# Editing a minibinder against Ribonuclease H

The target is Ribonuclease H from Alcanivorax borkumensis.

Target sequence: MKNVIIYTDGACRGNPGPGGWGAILLYGDKEKELFGGEPETTNNRMELMAAIVALETLNTPCQVVLTTDSKYVMDGITQWMANWKKRGWKTASKQPVKNVDLWQRLDAAVQRHDIDWQWVKGHSGHPGNERADALANRGIDEMKHKQGQAS

Starting binder sequence: LSEEERDHLNDLQMYLAVLRDKARSPEVQAAAARLSGREVDRPIPPSQLAPLAWAALQGKVSPAELLRVIRSLEREIERLERKARQ

The predicted pose of the binder on its target:
């Protein structure tokens, strides 16, 4: 019913290390910026978080075009999750799926909407991706500022 | 590819994606700058690849070993993808 355009990105300064996620949601002529940070995380987790939080922020079922530069997110959505769900979130060798907590959260979020997943090469001059990248880095910077004040 | 081989390929692809992410760390990048291609290219027997990839996912390998595992995953994935096209 509602048409929403979403751009997401994750950033991490280390692996593990301080990371952030960012998303921009566009609906008509309105926009919403989302971002956050975590002190000890990975880039793949931040890429997942950006998509998860963006979709969870939508209050009603939407038609979504979601753009990410993460092949990890894209491959999970398009290739891996169907088998993971069938196998109880284990690999073929019965090992836990890496980042399963976030994959399960993403799975729940994607089922609420009709999503067209789009991939772009990172740092290729795509304006929406660049805004999401800036938000992810802002998430790191604001987290570190708050930590500096608390100490 | 058989269903088992397809599932195995998907596992290796996920391992590679996670390990490439870990390899972005400064320690691994510094090791990559120091190591020769021949050391990174030294083969891992296929029977050892999944256990070593799992150890690497858990952070139980050196930066040099991580790079070696990544290269071996790339090779095995390429082999399986070629097989799938036949």
């Amino acid at each position: 019913m509602k048409n929403v355009i979403i751009y997401t990105d994750g950033a991490c300064r280390g692996n593990p290390g301080p990371g952030g996620w960012g998303a921009i949601l566009l609906y008509g002529d309105k926009e919403k910026e989302l971002f956050g940070g975590e002190p000890e995380t990975t880039n793949n987790r931040m890429e997942l978080m950006a998509a998860i939080v963006a979709l969870e922020t939508l209050n009603t079922p939407c038609q979504v075009v979601l753009t990410t530069d993460s092949k990890y997110v894209m491959d999970g959505i398009t290739q891996w999750m169907a088998n993971w769900k069938k196998r109880g979130w284990k690999t073929a060798s019965k090992q836990p799926v890496k980042n399963v907590d976030l994959w399960q959260r993403l799975d729940a979020a994607v089922q609420r909407h009709d999503i067209d997943w789009q991939w772009v090469k990172g740092h290729s001059g795509h304006p929406g991706n660049e805004r999401a990248d800036a938000l992810a880095n802002r998430g790191i910077d604001e987290m570190k500022h708050k930590q500096g004040q608390a100490s | 590819l058989s269903e088992e081989e397809r599932d195995h390929l998907n596992d290796l692809q996920m391992y590679l994606a996670v390990l490439r992410d870990k390899a972005r760390s400064p320690e691994v990048q510094a090791a990559a700058a120091r190591l020769s291609g021949r050391e990174v290219d030294r083969p891992i027997p296929p029977s050892q690849l999944a256990p070593l990839a799992w150890a690497a996912l858990q952070g139980k390998v050196s930066p040099a070993e991580l790079l070696r595992v990544i290269r071996s995953l790339e090779r095995e994935i390429e082999r399986l993808e070629r097989k799938a096209r036949q």

All structures and binding changes here are computed, not measured, and reflect how a structure prediction model scores each variant's interface.

## Trial 1: K22Q

What happens when Lys22, on the binder's first helix, becomes a neutral glutamine?

Result: K22Q leaves predicted binding about the same and is not kept. Lys22 rests against the target's Asn15, whereas glutamine only grazes it, and binder Asp21 loses its contacts with target Asn43. The starting design seems to depend little on these interactions.

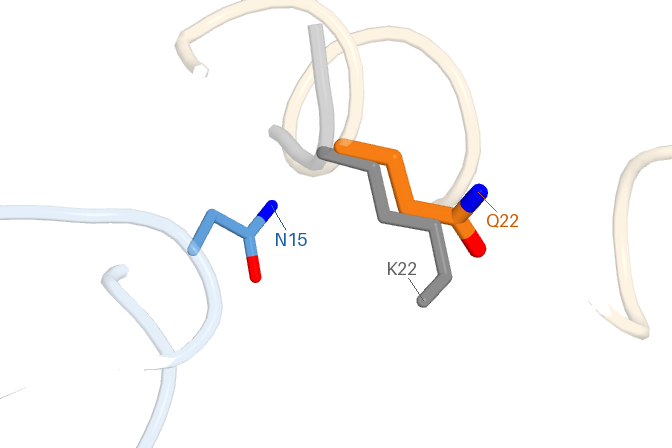
K22Q is shown near target Asn15, with the old side chain in gray, the new one in orange and the target in blue. Only one of the repeated predictions is pictured each time, with dashes for its possible hydrogen bonds; a bond that most other predictions lack is treated as absent in the text.

## Trial 2: D11F+W54L

How does the binder fare with phenylalanine at position 11 in helix 1 and leucine at position 54 in helix 4?

Result: The pair ranks far lower than the starting design. Originally, binder Asp11 lies against target Thr91 and Ala92 and hydrogen bonds to the latter's backbone, while binder Trp54 meets target Gln95 and Pro96. The variant cannot be placed reliably, and this trial cannot separate the two edits.

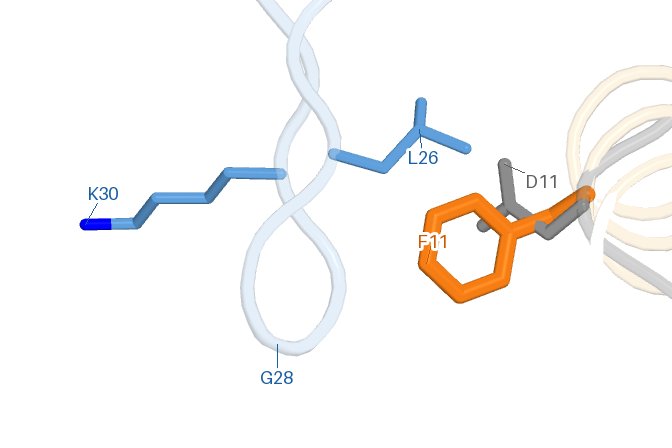
D11F appears near target Leu26, Gly28 and Lys30, with the old binder laid onto the new pose.

## Trial 3: R24T

What does a short threonine do in place of Arg24 in the binder's first helix?

Result: R24T is predicted to impair binding. Arginine leans on target Asn43, while threonine instead hydrogen bonds to target Asn15. Binder Asp21 also lets go of Asn43, and the salt bridge to target Arg87 passes from binder Asp7 to Asp11. The new bonds apparently do not make up for arginine's reach.

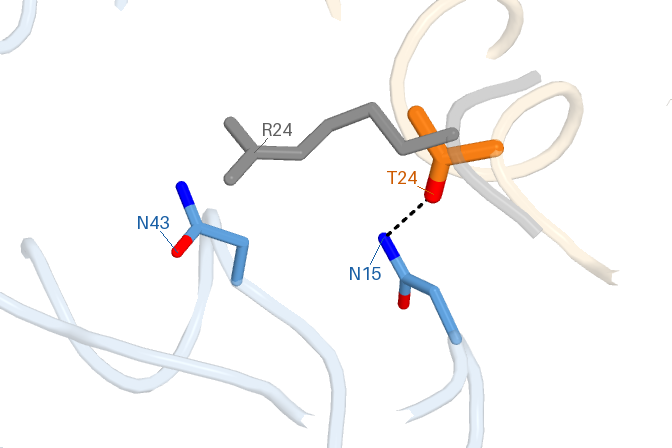
R24T is shown with target Asn15 and Asn43.

## Trial 4: D11V

What if the binder's Asp11 alone changes, this time to valine?

Result: Predicted binding is much worse, and no dependable pose emerges. Valine's side chain cannot reproduce aspartate's hydrogen bond to the backbone of target Ala92. Together with trial 2, this suggests that the target loop prefers a polar partner here.

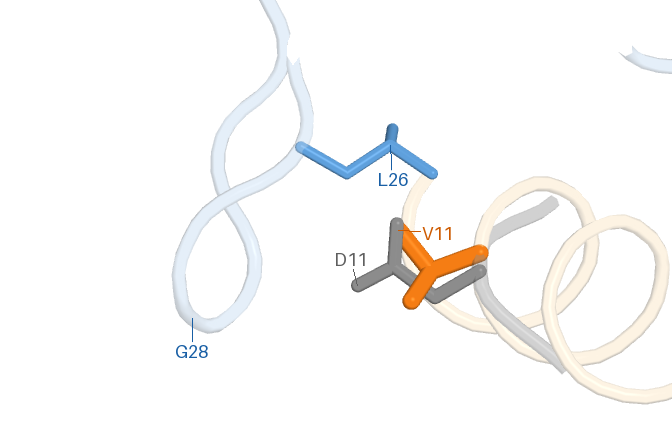
D11V appears near target Leu26 and Gly28, with the old binder superimposed on the new pose.

## Trial 5: N10W+K22Q

How does tryptophan at binder position 10, in helix 1, combine with glutamine at 22?

Result: This variant is far inferior by the score. In the starting design, binder Asn10 touches target Trp80, but the new placement is too uncertain to interpret. Since K22Q alone makes little difference, the bulky tryptophan is the likelier cause, alone or in combination.

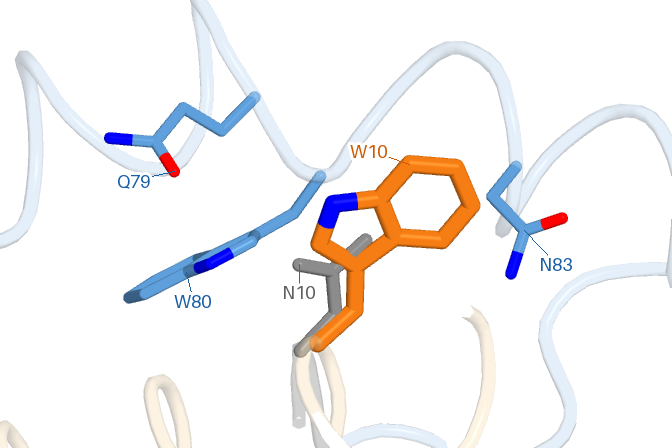
N10W is shown with target Gln79, Trp80 and Asn83.

## Trial 6: A17S+V18E

What comes of making two neighbours in the binder's first helix, Ala17 and Val18, polar?

Result: The design ranks about level with the start, which remains the running best. Ser17, like alanine, contacts target Asn44 and Tyr72. Glu18 keeps valine's contact with target Lys98 and adds hydrogen bonds to target Tyr72 and Asn99. Meanwhile, binder Asp21 loses its bonds to the backbone of target Asn43 and Asn44, so gains and losses may cancel.

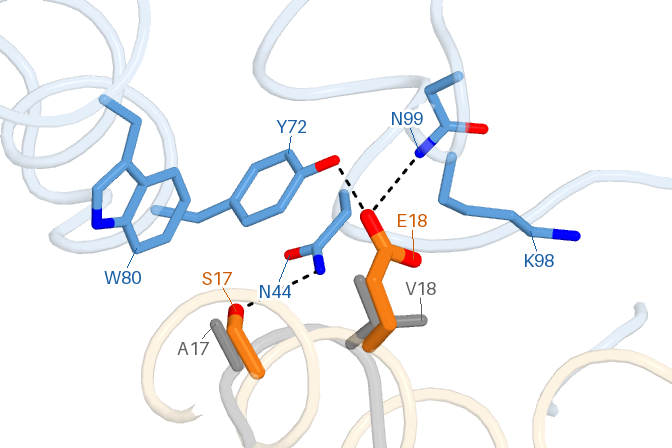
A17S+V18E is shown among target Asn44, Tyr72, Trp80, Lys98 and Asn99.

## Trial 7: V18E

What does glutamate at binder position 18 do by itself?

Result: V18E is predicted to improve binding and becomes the running best. Valine touches only target Lys98, while the longer glutamate also lies against target Tyr72 and hydrogen bonds to both Tyr72 and Asn99. Its carboxylate seems well suited to these donors, even though binder Asp21 gives up bonds to target Asn44. By comparison, the serine in trial 6 appears to offset this benefit.

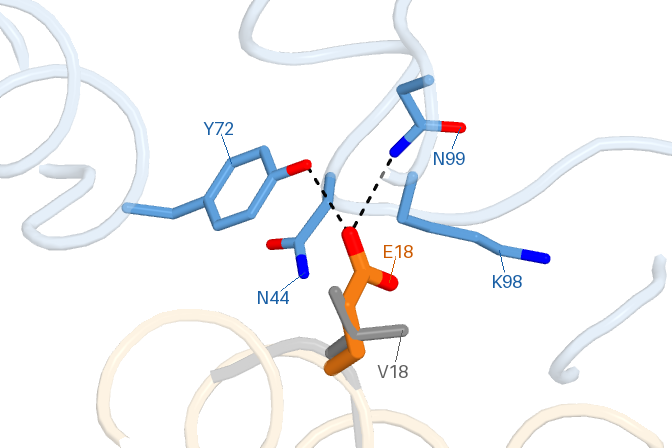
V18E is shown with target Asn44, Tyr72, Lys98 and Asn99.

## Trial 8: H8F+N10Y

How do phenylalanine at position 8 and tyrosine at position 10 affect the binder's first helix?

Result: The pair ranks higher, and both edits join V18E in the running best. Binder Asn10 touches target Trp80 and hydrogen bonds to the backbone of Gln79. Tyrosine trades that bond for broader packing across target Gln79, Trp80 and Asn83. Position 8 has no consistent target contact before or after, so Tyr10 is the more plausible contributor, though this trial does not isolate it.

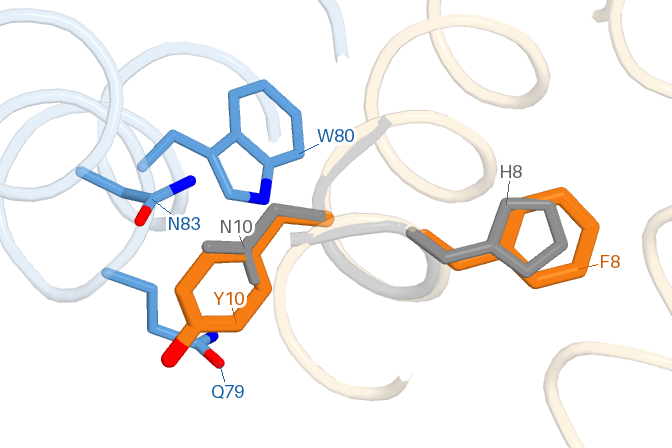
H8F+N10Y is shown with target Gln79, Trp80 and Asn83.

## Trial 9: E18V

What happens if binder position 18 now returns to valine?

Result: The reversal is predicted to bind worse, so Glu18 stays. Valine still reaches target Lys98 but cannot hydrogen bond to target Tyr72 or Asn99. Those polar contacts appear to matter in this background too.

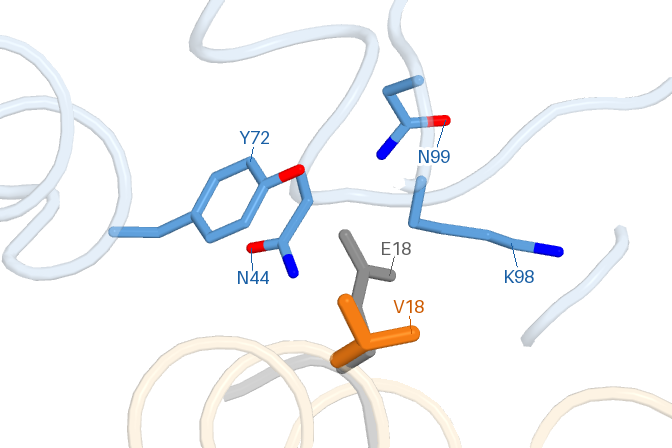
E18V is shown beside target Asn44, Tyr72, Lys98 and Asn99.

## Trial 10: Y10D+M14Q

How does the binder respond to aspartate at 10 and glutamine at 14, one helical turn apart?

Result: It ranks far below the running best. Binder Tyr10 and Met14 both press against target Trp80, and Met14 also reaches target Trp84. Neither replacement holds a lasting contact, and the binder adopts a different pose. These polar groups probably make poor partners for the aromatic patch, although their separate effects are unknown.

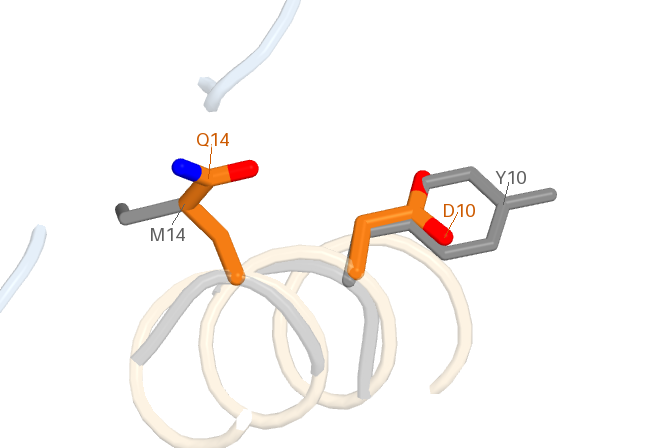
Y10D+M14Q is shown with the old binder laid onto the new pose and no target residue near enough to draw.

## Trial 11: D7N+Y10N

What is the effect of asparagine at both positions 7 and 10 of the binder's first helix?

Result: The score is essentially unchanged, and neither edit is kept. Asn7 retains aspartate's hydrogen bond to target Asn83 and its contact with target Arg87, but not the salt bridge. Asn10 touches only target Trp80. The contacts do not explain why these losses cost so little.

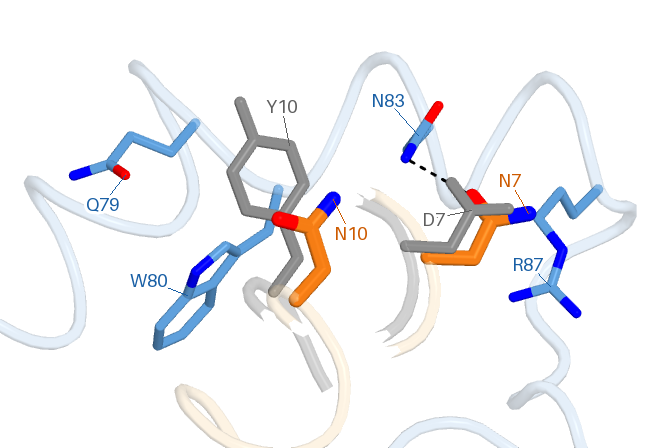
D7N+Y10N is shown with target Gln79, Trp80, Asn83 and Arg87.

## Trial 12: A17V

What if the binder's Ala17 grows into a valine?

Result: A17V is inferior by the score. Both residues sit against target Tyr72, but other contacts shift, and binder Tyr10 loses touch with target Asn83. A branched side chain may change how the helix settles, in a way that new contacts elsewhere do not repay.

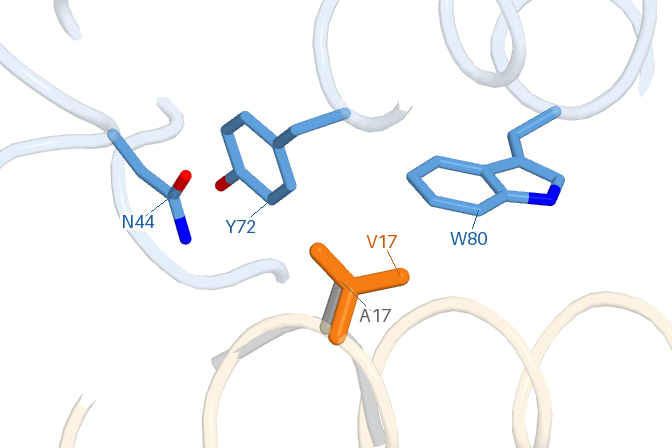
A17V is shown near target Asn44, Tyr72 and Trp80.

## Trial 13: W54L

How does leucine in place of Trp54, on the binder's fourth helix, perform alone?

Result: W54L is predicted to bind better and is carried forward. Tryptophan hydrogen bonds to target Gln95 and covers Gln95 and Pro96, while leucine keeps only the packing with Gln95. However, binder Leu57 now meets target Lys98, and binder Lys22 bonds to the backbone of target Asn15. The smaller residue may let the binder seat more comfortably, which also points toward D11F as the trouble in trial 2.

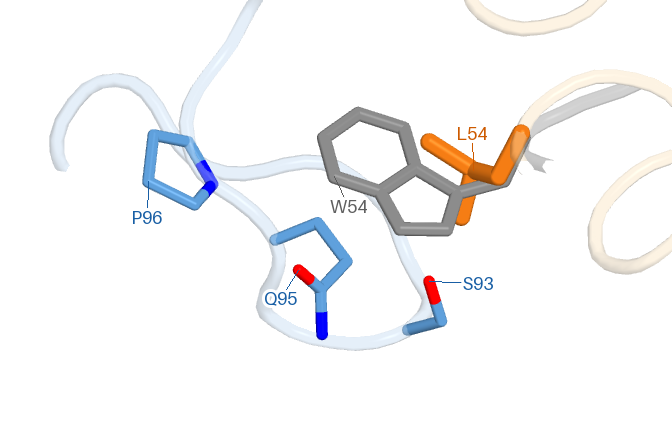
W54L is shown with target Ser93, Gln95 and Pro96.

## Trial 14: E18S

What follows from shortening the binder's Glu18 to serine?

Result: E18S is predicted to impair binding severely. Serine only brushes target Asn44, Tyr72 and Lys98, and the hydrogen bonds to Tyr72 and Asn99 disappear, as do the contacts gained in trial 13. Polarity alone seems insufficient without glutamate's length or charge.

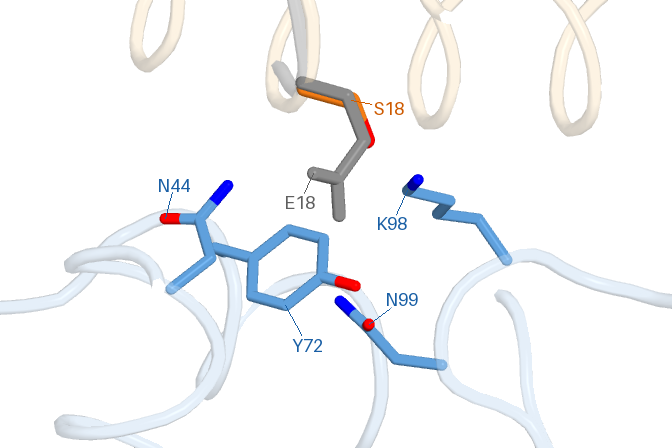
E18S is shown among target Asn44, Tyr72, Lys98 and Asn99.

## Trial 15: M14I+A17N

Where does a binder with isoleucine at 14 and asparagine at 17 rank?

Result: It ranks much lower than the running best. Met14 spans target Trp80, Trp84, Val97 and Lys98, whereas isoleucine reaches only the tryptophans. Asn17 bonds to the backbone of target Tyr72, but alanine's backbone bond to target Asn44 is gone. Shorter reach at 14, extra bulk at 17 or both could be responsible.

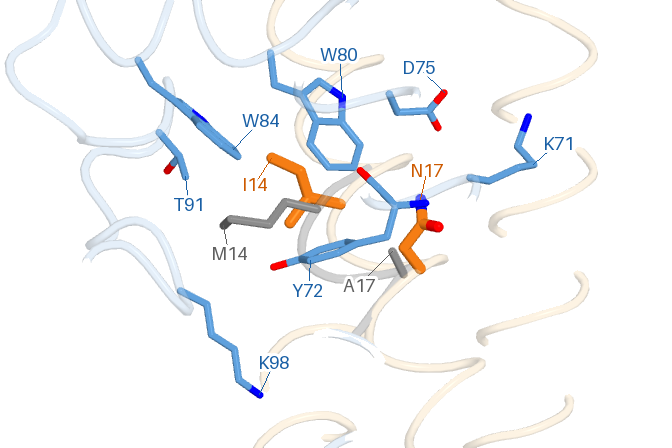
M14I+A17N is shown with target residues including Tyr72, Trp80, Trp84 and Lys98.

## Trial 16: Y15L+K22Q

What do leucine at 15 and glutamine at 22 do together in the binder's first helix?

Result: Predicted binding falls sharply. Tyr15 only skims target Thr91, and leucine finds no regular partner. Gln22 stays against target Asn15 but lacks lysine's bond to its backbone. That bond is absent from the starting design, where K22Q is neutral, so either edit could matter now.

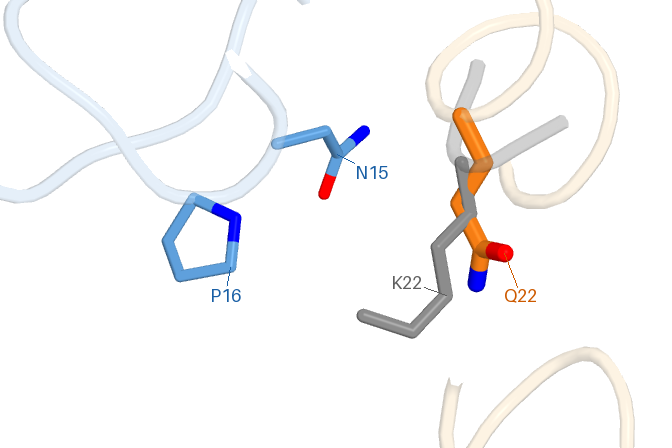
K22Q is shown beside target Asn15 and Pro16.

## Trial 17: Y10N

What happens when the binder's Tyr10 reverts to asparagine with no other edit?

Result: Y10N ranks lower. Asparagine touches target Trp80 but misses Gln79 and Asn83, and binder Met14 loses its own contact with Trp80. This supports a role for tyrosine's broad ring, although the level outcome of trial 11 suggests that its value depends on the surrounding sequence.

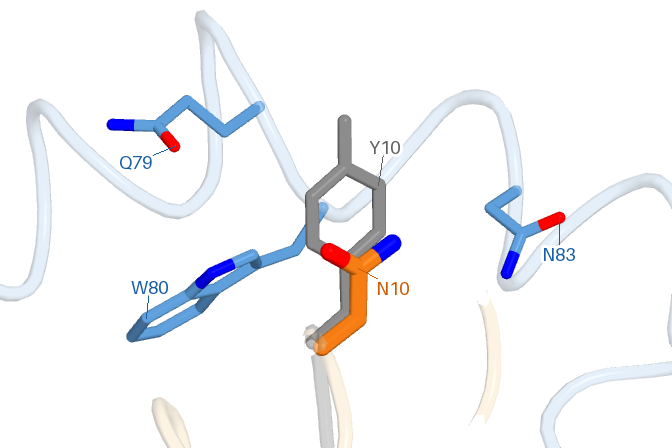
Y10N is shown with target Gln79, Trp80 and Asn83.

## Trial 18: Q13L+L57W

How does the binder fare with leucine at 13 in helix 1 and tryptophan at 57 in helix 4?

Result: The variant is greatly inferior by the score and has no trustworthy placement. In the running best, binder Gln13 lies against target Trp80 and hydrogen bonds to it, while binder Leu57 rests on target Lys98. Leucine cannot make that side-chain bond, and tryptophan may crowd the Lys98 loop, but neither explanation is tested alone.

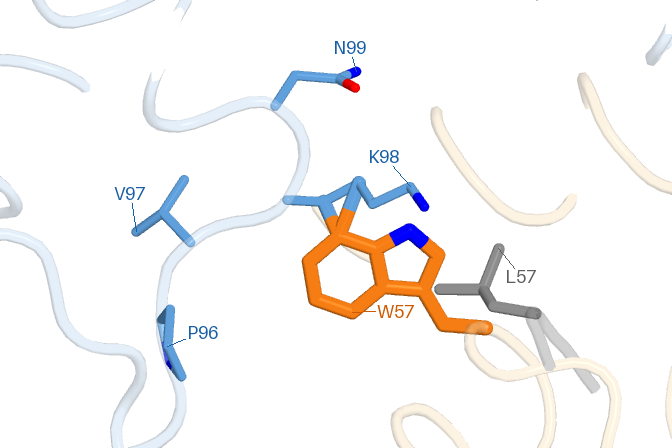
L57W is shown near target Pro96, Val97, Lys98 and Asn99.

## Trial 19: D7L+M14W

What comes of placing leucine at binder position 7 and tryptophan at 14?

Result: Predicted binding holds about steady, and the running best is unchanged. Trp14 keeps methionine's partners and adds target Thr91 and Gln95. Leu7 gives up the hydrogen bond to target Asn83 and the salt bridge to Arg87, and binder Glu18 loses its bond to target Asn99. Wider packing may be balancing the lost polar contacts.

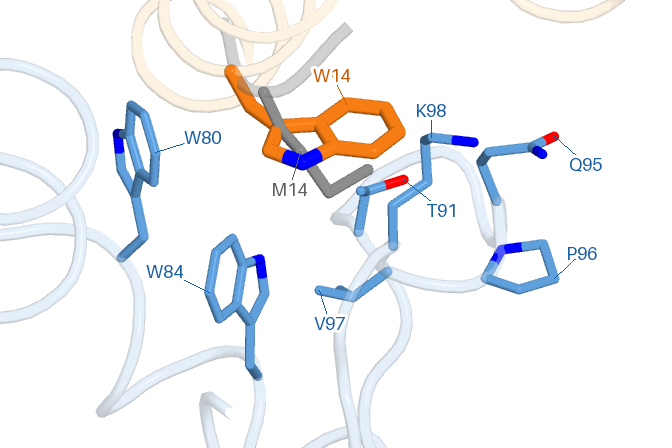
M14W is shown with target residues including Trp80, Trp84, Thr91, Gln95 and Lys98.

## The final design

The overall best comes from trial 13. It carries H8F+N10Y+V18E+W54L, ranks far higher than the start and has a confidently predicted interface.

Final binder sequence: LSEEERDFLYDLQMYLAELRDKARSPEVQAAAARLSGREVDRPIPPSQLAPLALAALQGKVSPAELLRVIRSLEREIERLERKARQ

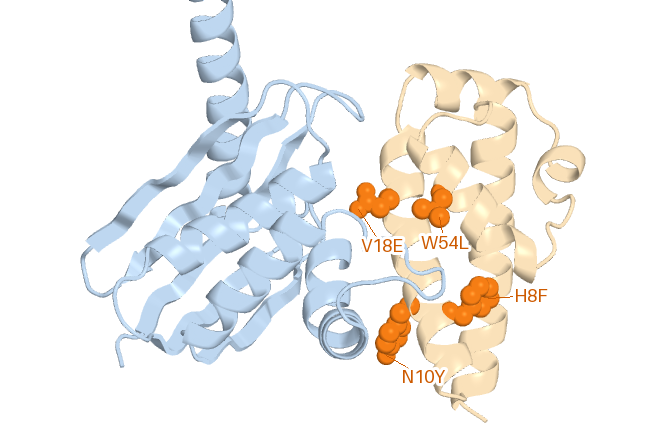
The whole final complex shows the target in pale blue and the binder in pale orange, with side chains that differ from the start as orange spheres.

## What this target wants from a binder

The predictions favor an interface carried mainly by the binder's first helix. The clearest preference is glutamate at 18, which reaches target Tyr72 and Asn99 where valine and serine cannot. Around target Trp80 and Trp84, the favored binder offers tyrosine at 10, a hydrogen-bonding glutamine at 13 and a long hydrophobic side chain at 14. Methionine fills that last role, and tryptophan is tolerated in one paired trial.

Elsewhere on that helix, the predictions favor keeping Asp11 against the target's Ala92 backbone, a small alanine at 17 and arginine over threonine at 24. Binder Asp21 and Lys22 bond to target Asn15, while the salt bridge from binder Asp7 appears negotiable. On helix 4, leucines at 54 and 57 meet target Gln95 and Lys98, and leucine outranks tryptophan at 54.

The predictions argue against hydrophobic replacements at 11, valine at 17 and short side chains at 18. Paired trials also cast doubt on tryptophan at 10 or 57, leucine at 13 or 15, isoleucine at 14 with asparagine at 17, and swapping Tyr10 and Met14 together for strongly polar residues.